# Fitting a nanobody to a helix and its neighboring loops

How can a binder cover hydrophobic side chains while satisfying the polar and charged groups around them? This site on a DUF4242 domain-containing protein from Bacteroidota mixes all of these across a helix and nearby loops and strands. Burying nonpolar surface is generally favorable, but a polar group taken out of water needs a new partner.

Every structure here is a computed model of target and binder, and every binding outcome is a prediction, not a measurement.

Target sequence: MKTLKIFSVFILALAFINCANNEKSVADSLRDETTTQNQNMYVIEREIPGAGNLTSEELKAISQSSCGVLEKMGSEIKWLHSYVTGDKIYCVYTAPNEEMVLEHAKQGGFPANSVAKVATVIDPSTADDK

Starting nanobody: QVQLVESGGALVQPGGSLRLSCAASGFIVGISIMSWYRQAPGKEREWVAAINTNRGATSYEDSVKGRFTISRDDARNTVYLQMNSLKPEDTAVYYCARLILSTRGAGHYWGQGTQVTVSS

Predicted structure:
């Protein structure tokens, strides 16, 4: 007189927990720009009082000018993006050395008041586990 | 010491053509963003066309596309505006301009202007 017990193995259903988040962090995207051999990232500060009042036509022309200089200089220098503020423009480039960044500024006729080599890039994802 | 001198403005009939010239001194046109602007009586100065350093890349305000052509001669340090199929609405003082991006500020160096009048 004993009932047969069936052991149910609970296979934990793998929760279909998340849609994969394929979004690359800003920091990861910028770091990828420097993984090529002999490339560093630079932030250039350009003091241009009134830069924030530049019109879209003027900014387009400025962007075309920068691209034209880059075409002449070749593939080792690369413009990633710029931040146009009220009185300054902060530009982000990759290049083998600071000399190339300064040469771009010279050929384009743009101020380069400081050029800072980027040691690393952080964003909110940096607060997460690797 | 920086100068922009426009010339070639005239009275023309509708459908006519003019070529404006902008002779520059004190800077190199070929490495500058150069533009033409115009100002009709009682109106604000408006952008017309630009020529860039990037192999002479050009841009135009919509109402002049296909009629106006901006160009430059680097050897003469001169910018041109070829204006074809002129209309009464094109009547204005035309200004050559150099875009300035310096530690002194963003702005333009302007020429004195040349009058274009399109009248039947």
């Amino acid at each position: 007189m004993k009932t047969l017990k069936i052991f149910s193995v609970f296979i934990l259903a793998l929760a279909f927990i998340n849609c994969a988040n394929n979004e690359k962090s800003v920091a990861d995207s910028l770091r990828d720009e420097t993984t090529t051999q002999n490339q560093n990232m630079y932030v250039i500060e350009r003091e241009i009082p009134g830069a924030g009042n530049l019109t879209s036509e003027e900014l387009k022309a400025i962007s075309q000018s920068s691209c034209g200089v880059l075409e002449k200089m070749g593939s080792e220098i690369k413009w990633l993006h710029s931040y146009v503020t009220g009185d300054k423009i902060y530009c982000v480039y990759t290049a083998p050395n600071e000399e190339m960044v300064l040469e771009h500024a010279k050929q384009g006729g743009f101020p380069a008041n400081s050029v800072a080599k980027v040691a690393t890039v952080i964003d909110p994802s940096t607060a997460d586990d690797k | 010491q920086v100068q922009l001198v426009e010339s070639g403005g005239a009275l023309v009939q509708p459908g006519g053509s003019l070529r404006l010239s902008c002779a520059a001194s004190g800077f190199i046109v070929g490495i500058s963003i150069m533009s033409w602007y115009r100002q009709a009586p009682g109106k604000e100065r408006e952008w017309v066309a630009a020529i860039n350093t990037n192999r002479g890349a050009t841009s135009y305000e919509d109402s002049v596309k296909g009629r106006f052509t901006i160009s430059r001669d680097d050897a003469r340090n001169t910018v041109y505006l070829q204006m074809n199929s002129l209309k009464p609405e094109d009547t204005a003082v035309y200004y050559c301009a150099r875009l300035i991006l310096s530690t002194r500020g963003a702005g333009h160096y302007w020429g004195q202007g040349t009058q274009v009048t399109v009248s039947s």

Numbering is sequential along each chain rather than by an antibody scheme. Each variant is made from the running best, initially the starting nanobody.

## CDR2 at the middle of the helix

Does predicted binding rise after T53D? No, it stays about flat. Binder T53 hydrogen-bonds to target S65, and aspartate keeps that bond while packing against the same residue. Binder R55 also gains packing on target E71, but the added contacts bring no clear benefit, and T53 stays.

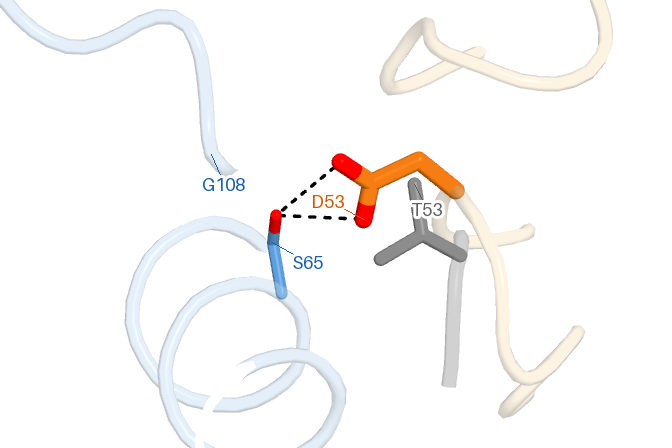
T53D near target S65 and G108, with the old side chain gray, the new one orange and target residues blue. In every panel, a dashed line is a polar contact in that particular model; the text follows the consensus of the predictions, so the two can differ.

## CDR3 beside the target's strands

Does T103N improve or worsen predicted binding? It improves it. Threonine packs against target P111; asparagine keeps that contact and adds hydrogen bonds to target N113 and the backbone of E47. Its amide, both donor and acceptor, seems to reach partners that threonine cannot. This variant becomes the running best.

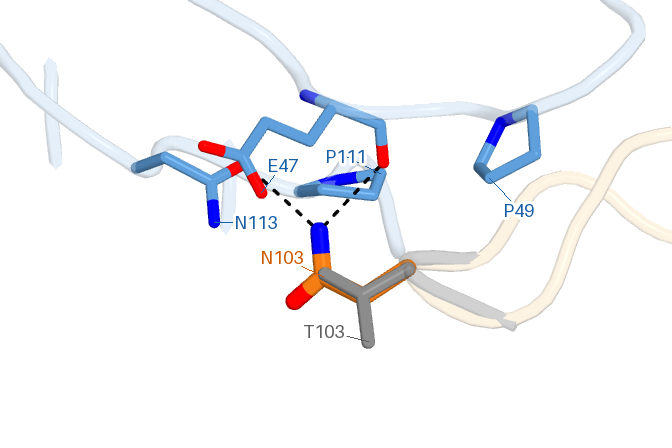
T103N with target E47, P49, P111 and N113.

Is the N103V variant expected to bind more tightly than the running best? No, far less tightly. Valine only grazes target E47, P49, P111 and N113. Its side chain cannot replace asparagine's hydrogen bonds, and the packing on P111 fades too, which probably explains the drop.

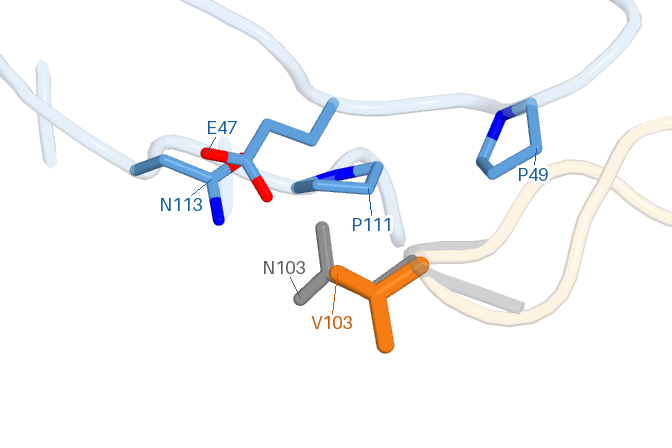
N103V with target E47, P49, P111 and N113.

Is the modeled interaction likely to be reinforced by N103Y? No, it is likely to be badly undermined. The variant has no reliable pose, so its contacts are unknown. An aromatic ring may simply be too large for the place where asparagine meets target E47, P111 and N113.

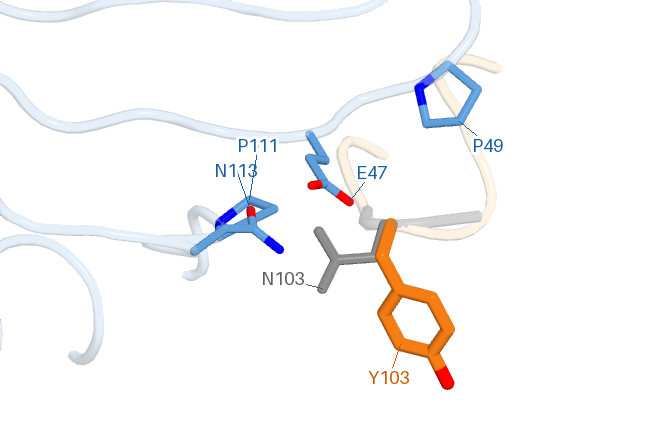
N103Y with target E47, P49, P111 and N113.

Does computed binding rise after R55N+S102G+N103P? No, it falls sharply. In the running best, binder R55 forms a salt bridge with target E71, binder S102 makes only glancing contact, and N103 supplies its hydrogen bonds. The variant cannot be placed with confidence. Lost polar contacts and altered loop flexibility are plausible causes, but no single mutation can be blamed.

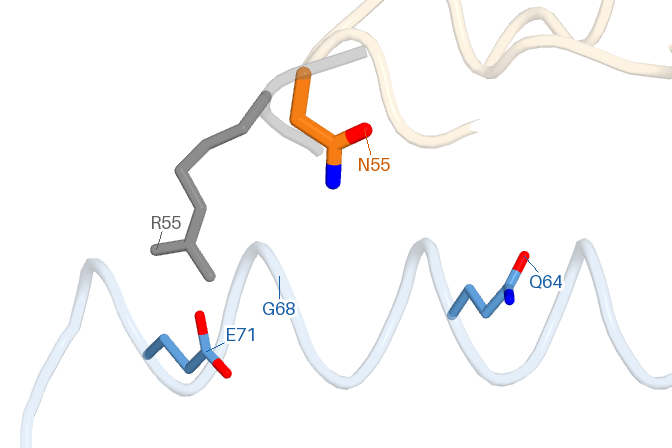
R55N, with the variant laid onto the earlier design's pose, near target Q64, G68 and E71.

Can you tell whether N103R improves or worsens predicted binding? It worsens it. Arginine still rests against target P111 but loses the hydrogen bonds to E47 and N113. Polarity alone appears insufficient without the right length and geometry, and N103 stays.

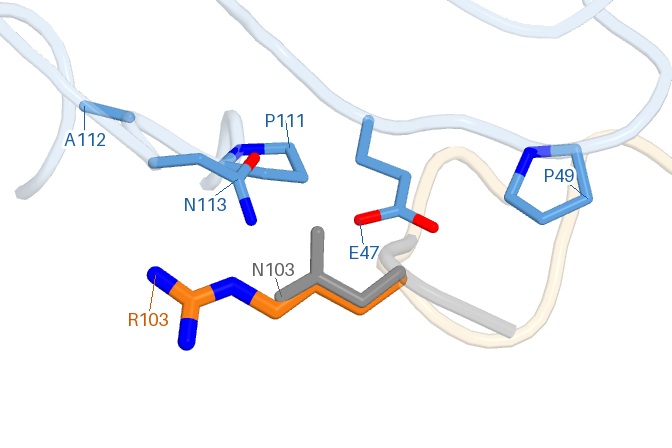
N103R with target E47, P49, P111, A112 and N113.

## CDR2 along the helix face

Is the N52S+T53A+A57D variant predicted to bind more tightly than the running best? Yes, more tightly. Binder S52 keeps packing on target Q64 and S65 but gives up asparagine's hydrogen bonds to Q64 and the backbone of A61 and S65. Binder A53 bonds to S65 through its backbone, needing no threonine hydroxyl.

Binder D57 packs on target Q64, where alanine has no steady contact, and binder R55 now lies against target G68. Smaller side chains at 52 and 53 may help the loop settle, though each mutation's share is unresolved. All three carry forward.

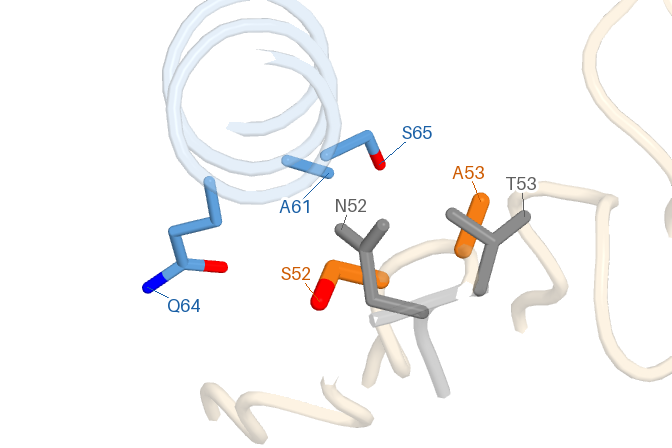
N52S and T53A with target A61, Q64 and S65.

Is A53L+D57S+L99A likely to reinforce the modeled interaction? No, it is likely to undermine it severely. The mutations add bulk beside target S65, shorten the side chain touching target Q64, and remove the CDR3 leucine that covers target E58 and I62. No dependable pose emerges, so crowding and lost packing remain conjectures.

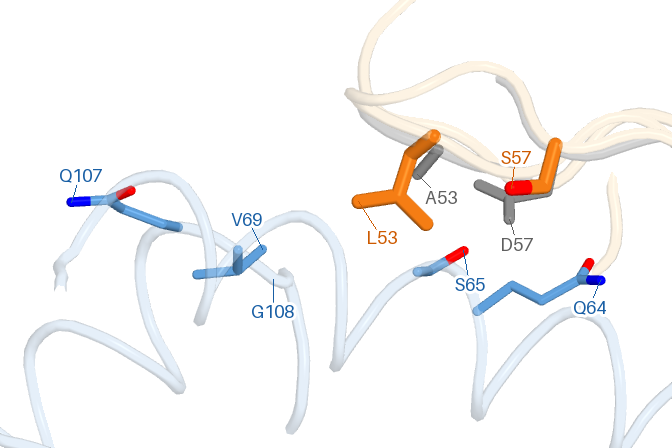
A53L and D57S, with the variant laid onto the earlier design's pose, near target Q64, S65, V69, Q107 and G108.

Does predicted binding rise after N54V? Yes, it rises. In the running best, binder N54 only brushes target V69, K72 and Q107, whereas valine packs against G68 and K72. Glycine leaves the helix surface open and lysine has a long hydrocarbon stem, so a nonpolar side chain plausibly suits this patch. V54 joins the running best.

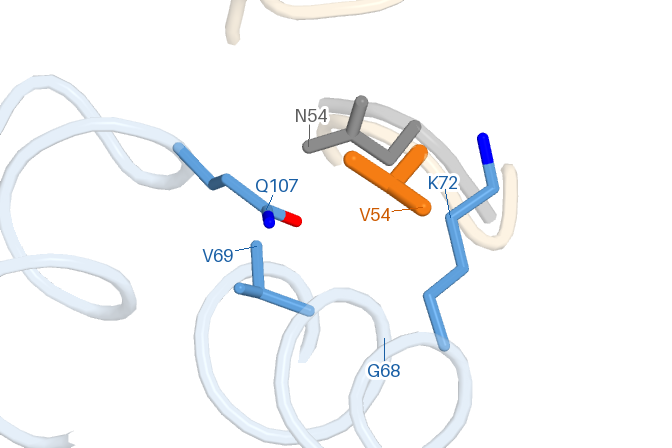
N54V with target G68, V69, K72 and Q107.

Does V54Y improve or worsen computed binding? Neither; it looks neutral. Tyrosine keeps the packing on target G68 and K72, extends it to V69, and hydrogen-bonds to the backbone of Q107. The contacts do not explain why this gains nothing, and V54 stays.

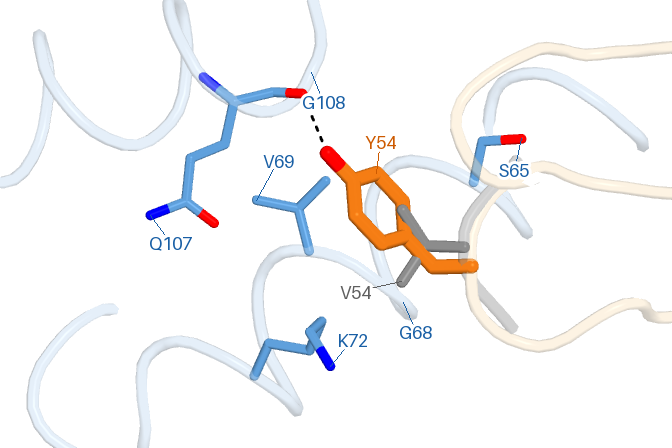
V54Y with target S65, G68, V69, K72, Q107 and G108.

## The edges of CDR3

Is the H108L variant expected to bind more tightly than the running best? No, about as tightly. Binder H108 hydrogen-bonds to target E58, which leucine hardly reaches. That bond may be worth little, perhaps because water can substitute for it. H108 is retained.

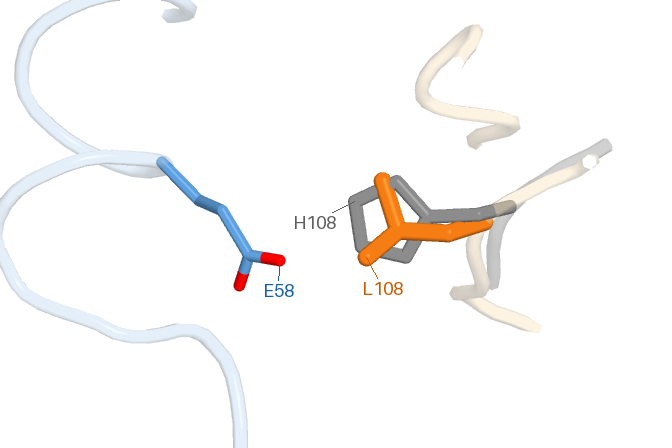
H108L with target E58.

Is the modeled interaction likely to be reinforced by R104S? No, it is likely left as is. Both side chains merely skim target P49, so there seems little to lose or gain. The running best keeps R104.

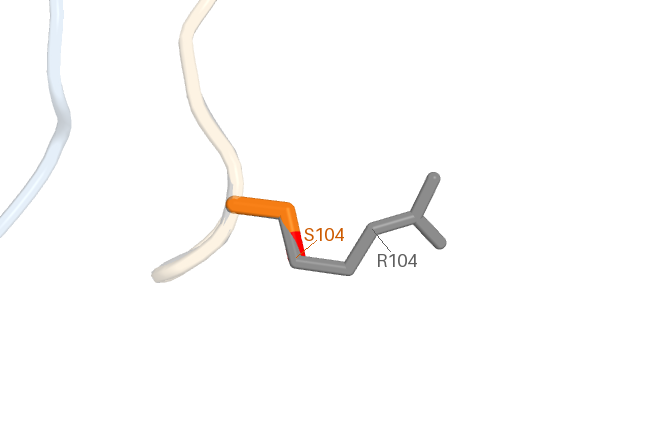
R104S, with no target residue close enough to be drawn.

## Across CDR2 and CDR3

Does predicted binding rise after V54S+R55H+N103Q? No, it falls steeply. Binder S54 loses valine's packing on target G68 and K72. Binder H55 still touches G68 but trades the salt bridge with target E71 for a hydrogen bond. Binder Q103 bonds to target N113 but loses the E47 bond and P111 packing. New packing of binder S59 on target K60 evidently cannot offset these losses, whose separate costs are unknown.

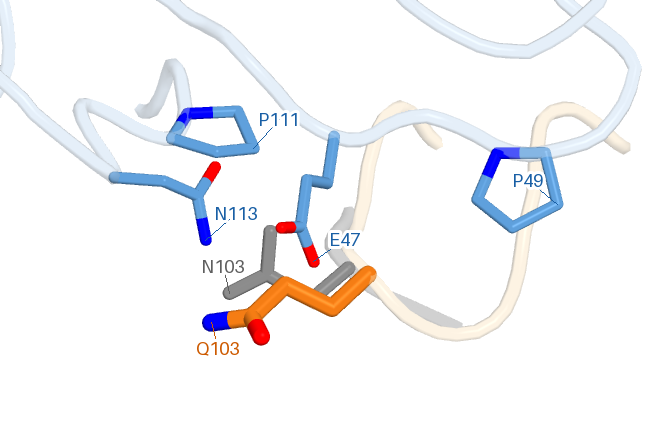
N103Q with target E47, P49, P111 and N113.

Can you tell whether R55G+D57G+R104S improves or worsens computed binding? It worsens it. The glycines give up the salt bridge to target E71 and the packing on G68, E71 and Q64, and binder V54 also slips off G68. Hydrogen bonds appear from binder S52 to target Q64 and the A61 backbone, and from the binder's T58 backbone to Q64. Since R104S is neutral alone and still only skims target P49, the glycines are the likely cause.

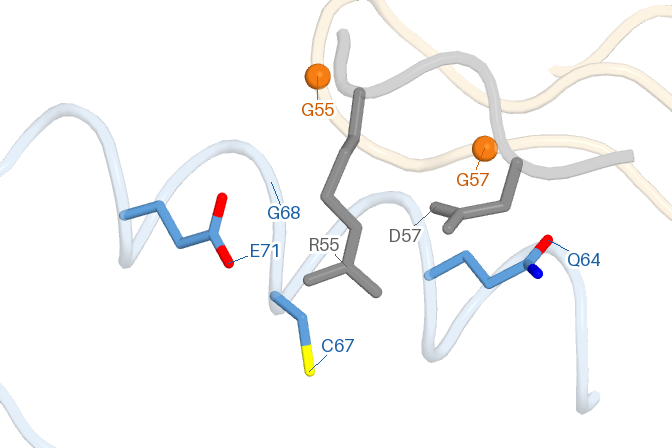
R55G and D57G with target Q64, C67, G68 and E71.

Is the L99N+L101M+R104W variant predicted to bind more tightly than the running best? No, far less tightly. Binder L99 covers target E58 and I62, and binder L101 nestles among target I48, L54, I62 and F110, while R104 is peripheral. The variant has no trustworthy pose. Disrupted hydrophobic packing is a reasonable inference, although the bulky tryptophan could also contribute.

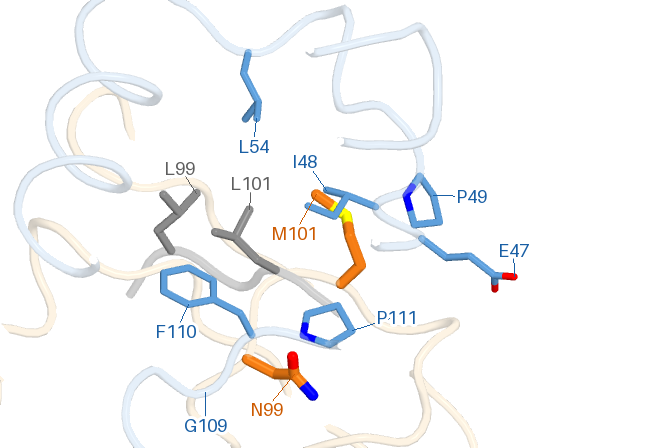
L101M and L99N with target E47, I48, P49, L54, G109, F110 and P111.

Is D57G likely to reinforce the modeled interaction? No, it is likely to undermine it. Glycine nearly loses contact with target Q64, and binder R55 stops packing on target E71, although binder S59 gains contact with target K60. This single mutation suggests that aspartate contributes, through its own packing or by keeping the loop less flexible. D57 stays.

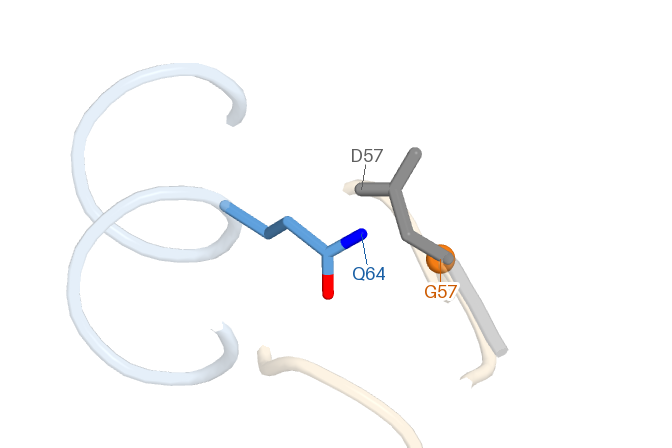
D57G with target Q64.

Does R104H improve or worsen predicted binding? Neither; it looks neutral. Histidine, like arginine and serine, makes only slight contact with target P49, consistent with a position at the interface's rim. The running best is unchanged.

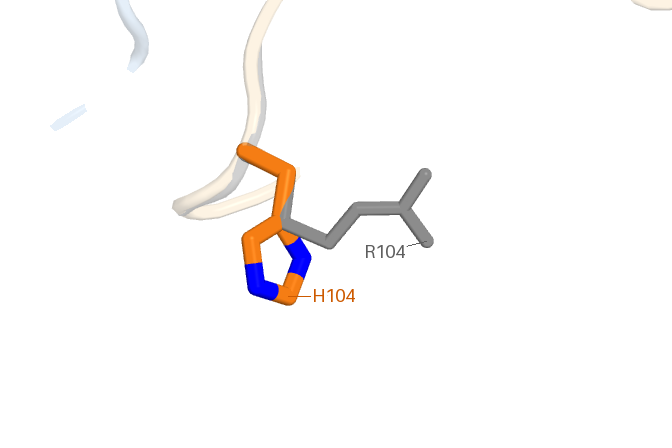
R104H, with no target residue close enough to be drawn.

## The whole interface

The best design overall carries N52S+T53A+N54V+A57D+T103N. It is predicted to bind far better than the starting nanobody, and its interface is modeled with confidence.

Final nanobody: QVQLVESGGALVQPGGSLRLSCAASGFIVGISIMSWYRQAPGKEREWVAAISAVRGDTSYEDSVKGRFTISRDDARNTVYLQMNSLKPEDTAVYYCARLILSNRGAGHYWGQGTQVTVSS

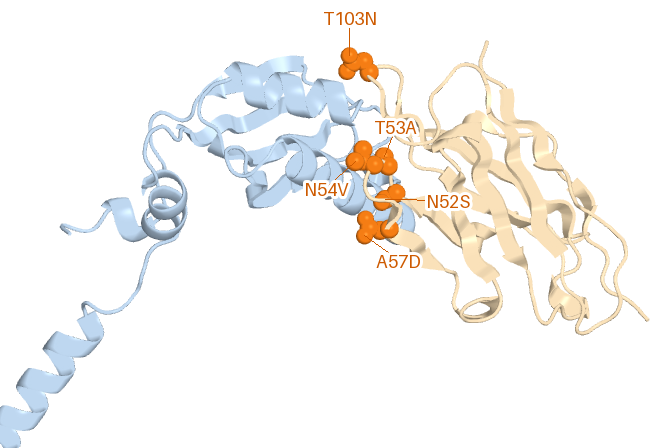
The final complex, with the target pale blue, the binder pale orange and side chains that differ from the start as orange spheres.

In CDR3, the predictions favor asparagine at 103, where it packs on target P111 and hydrogen-bonds to N113 and the E47 backbone. They also favor keeping leucines at 99 and 101 over the hydrophobic patch around target I62, though these are changed only in combinations. Other contacts persist untested: binder I33 and W47 lie against the helix, and the backbone of binder A106 bonds to that of target P49.

In CDR2, the favored arrangement has small residues at 52 and 53 beside target Q64 and S65, valine or tyrosine at 54 over target G68 and K72, arginine at 55 opposite target E71, and aspartate at 57 against Q64. Support for the choices at 52, 53 and 55 comes from combined mutations.

Binder positions 104 and 108 tolerate the single substitutions tried. The predictions argue against valine, tyrosine or arginine at 103, glycine at 57, and combinations that remove the R55 salt bridge or the leucine packing.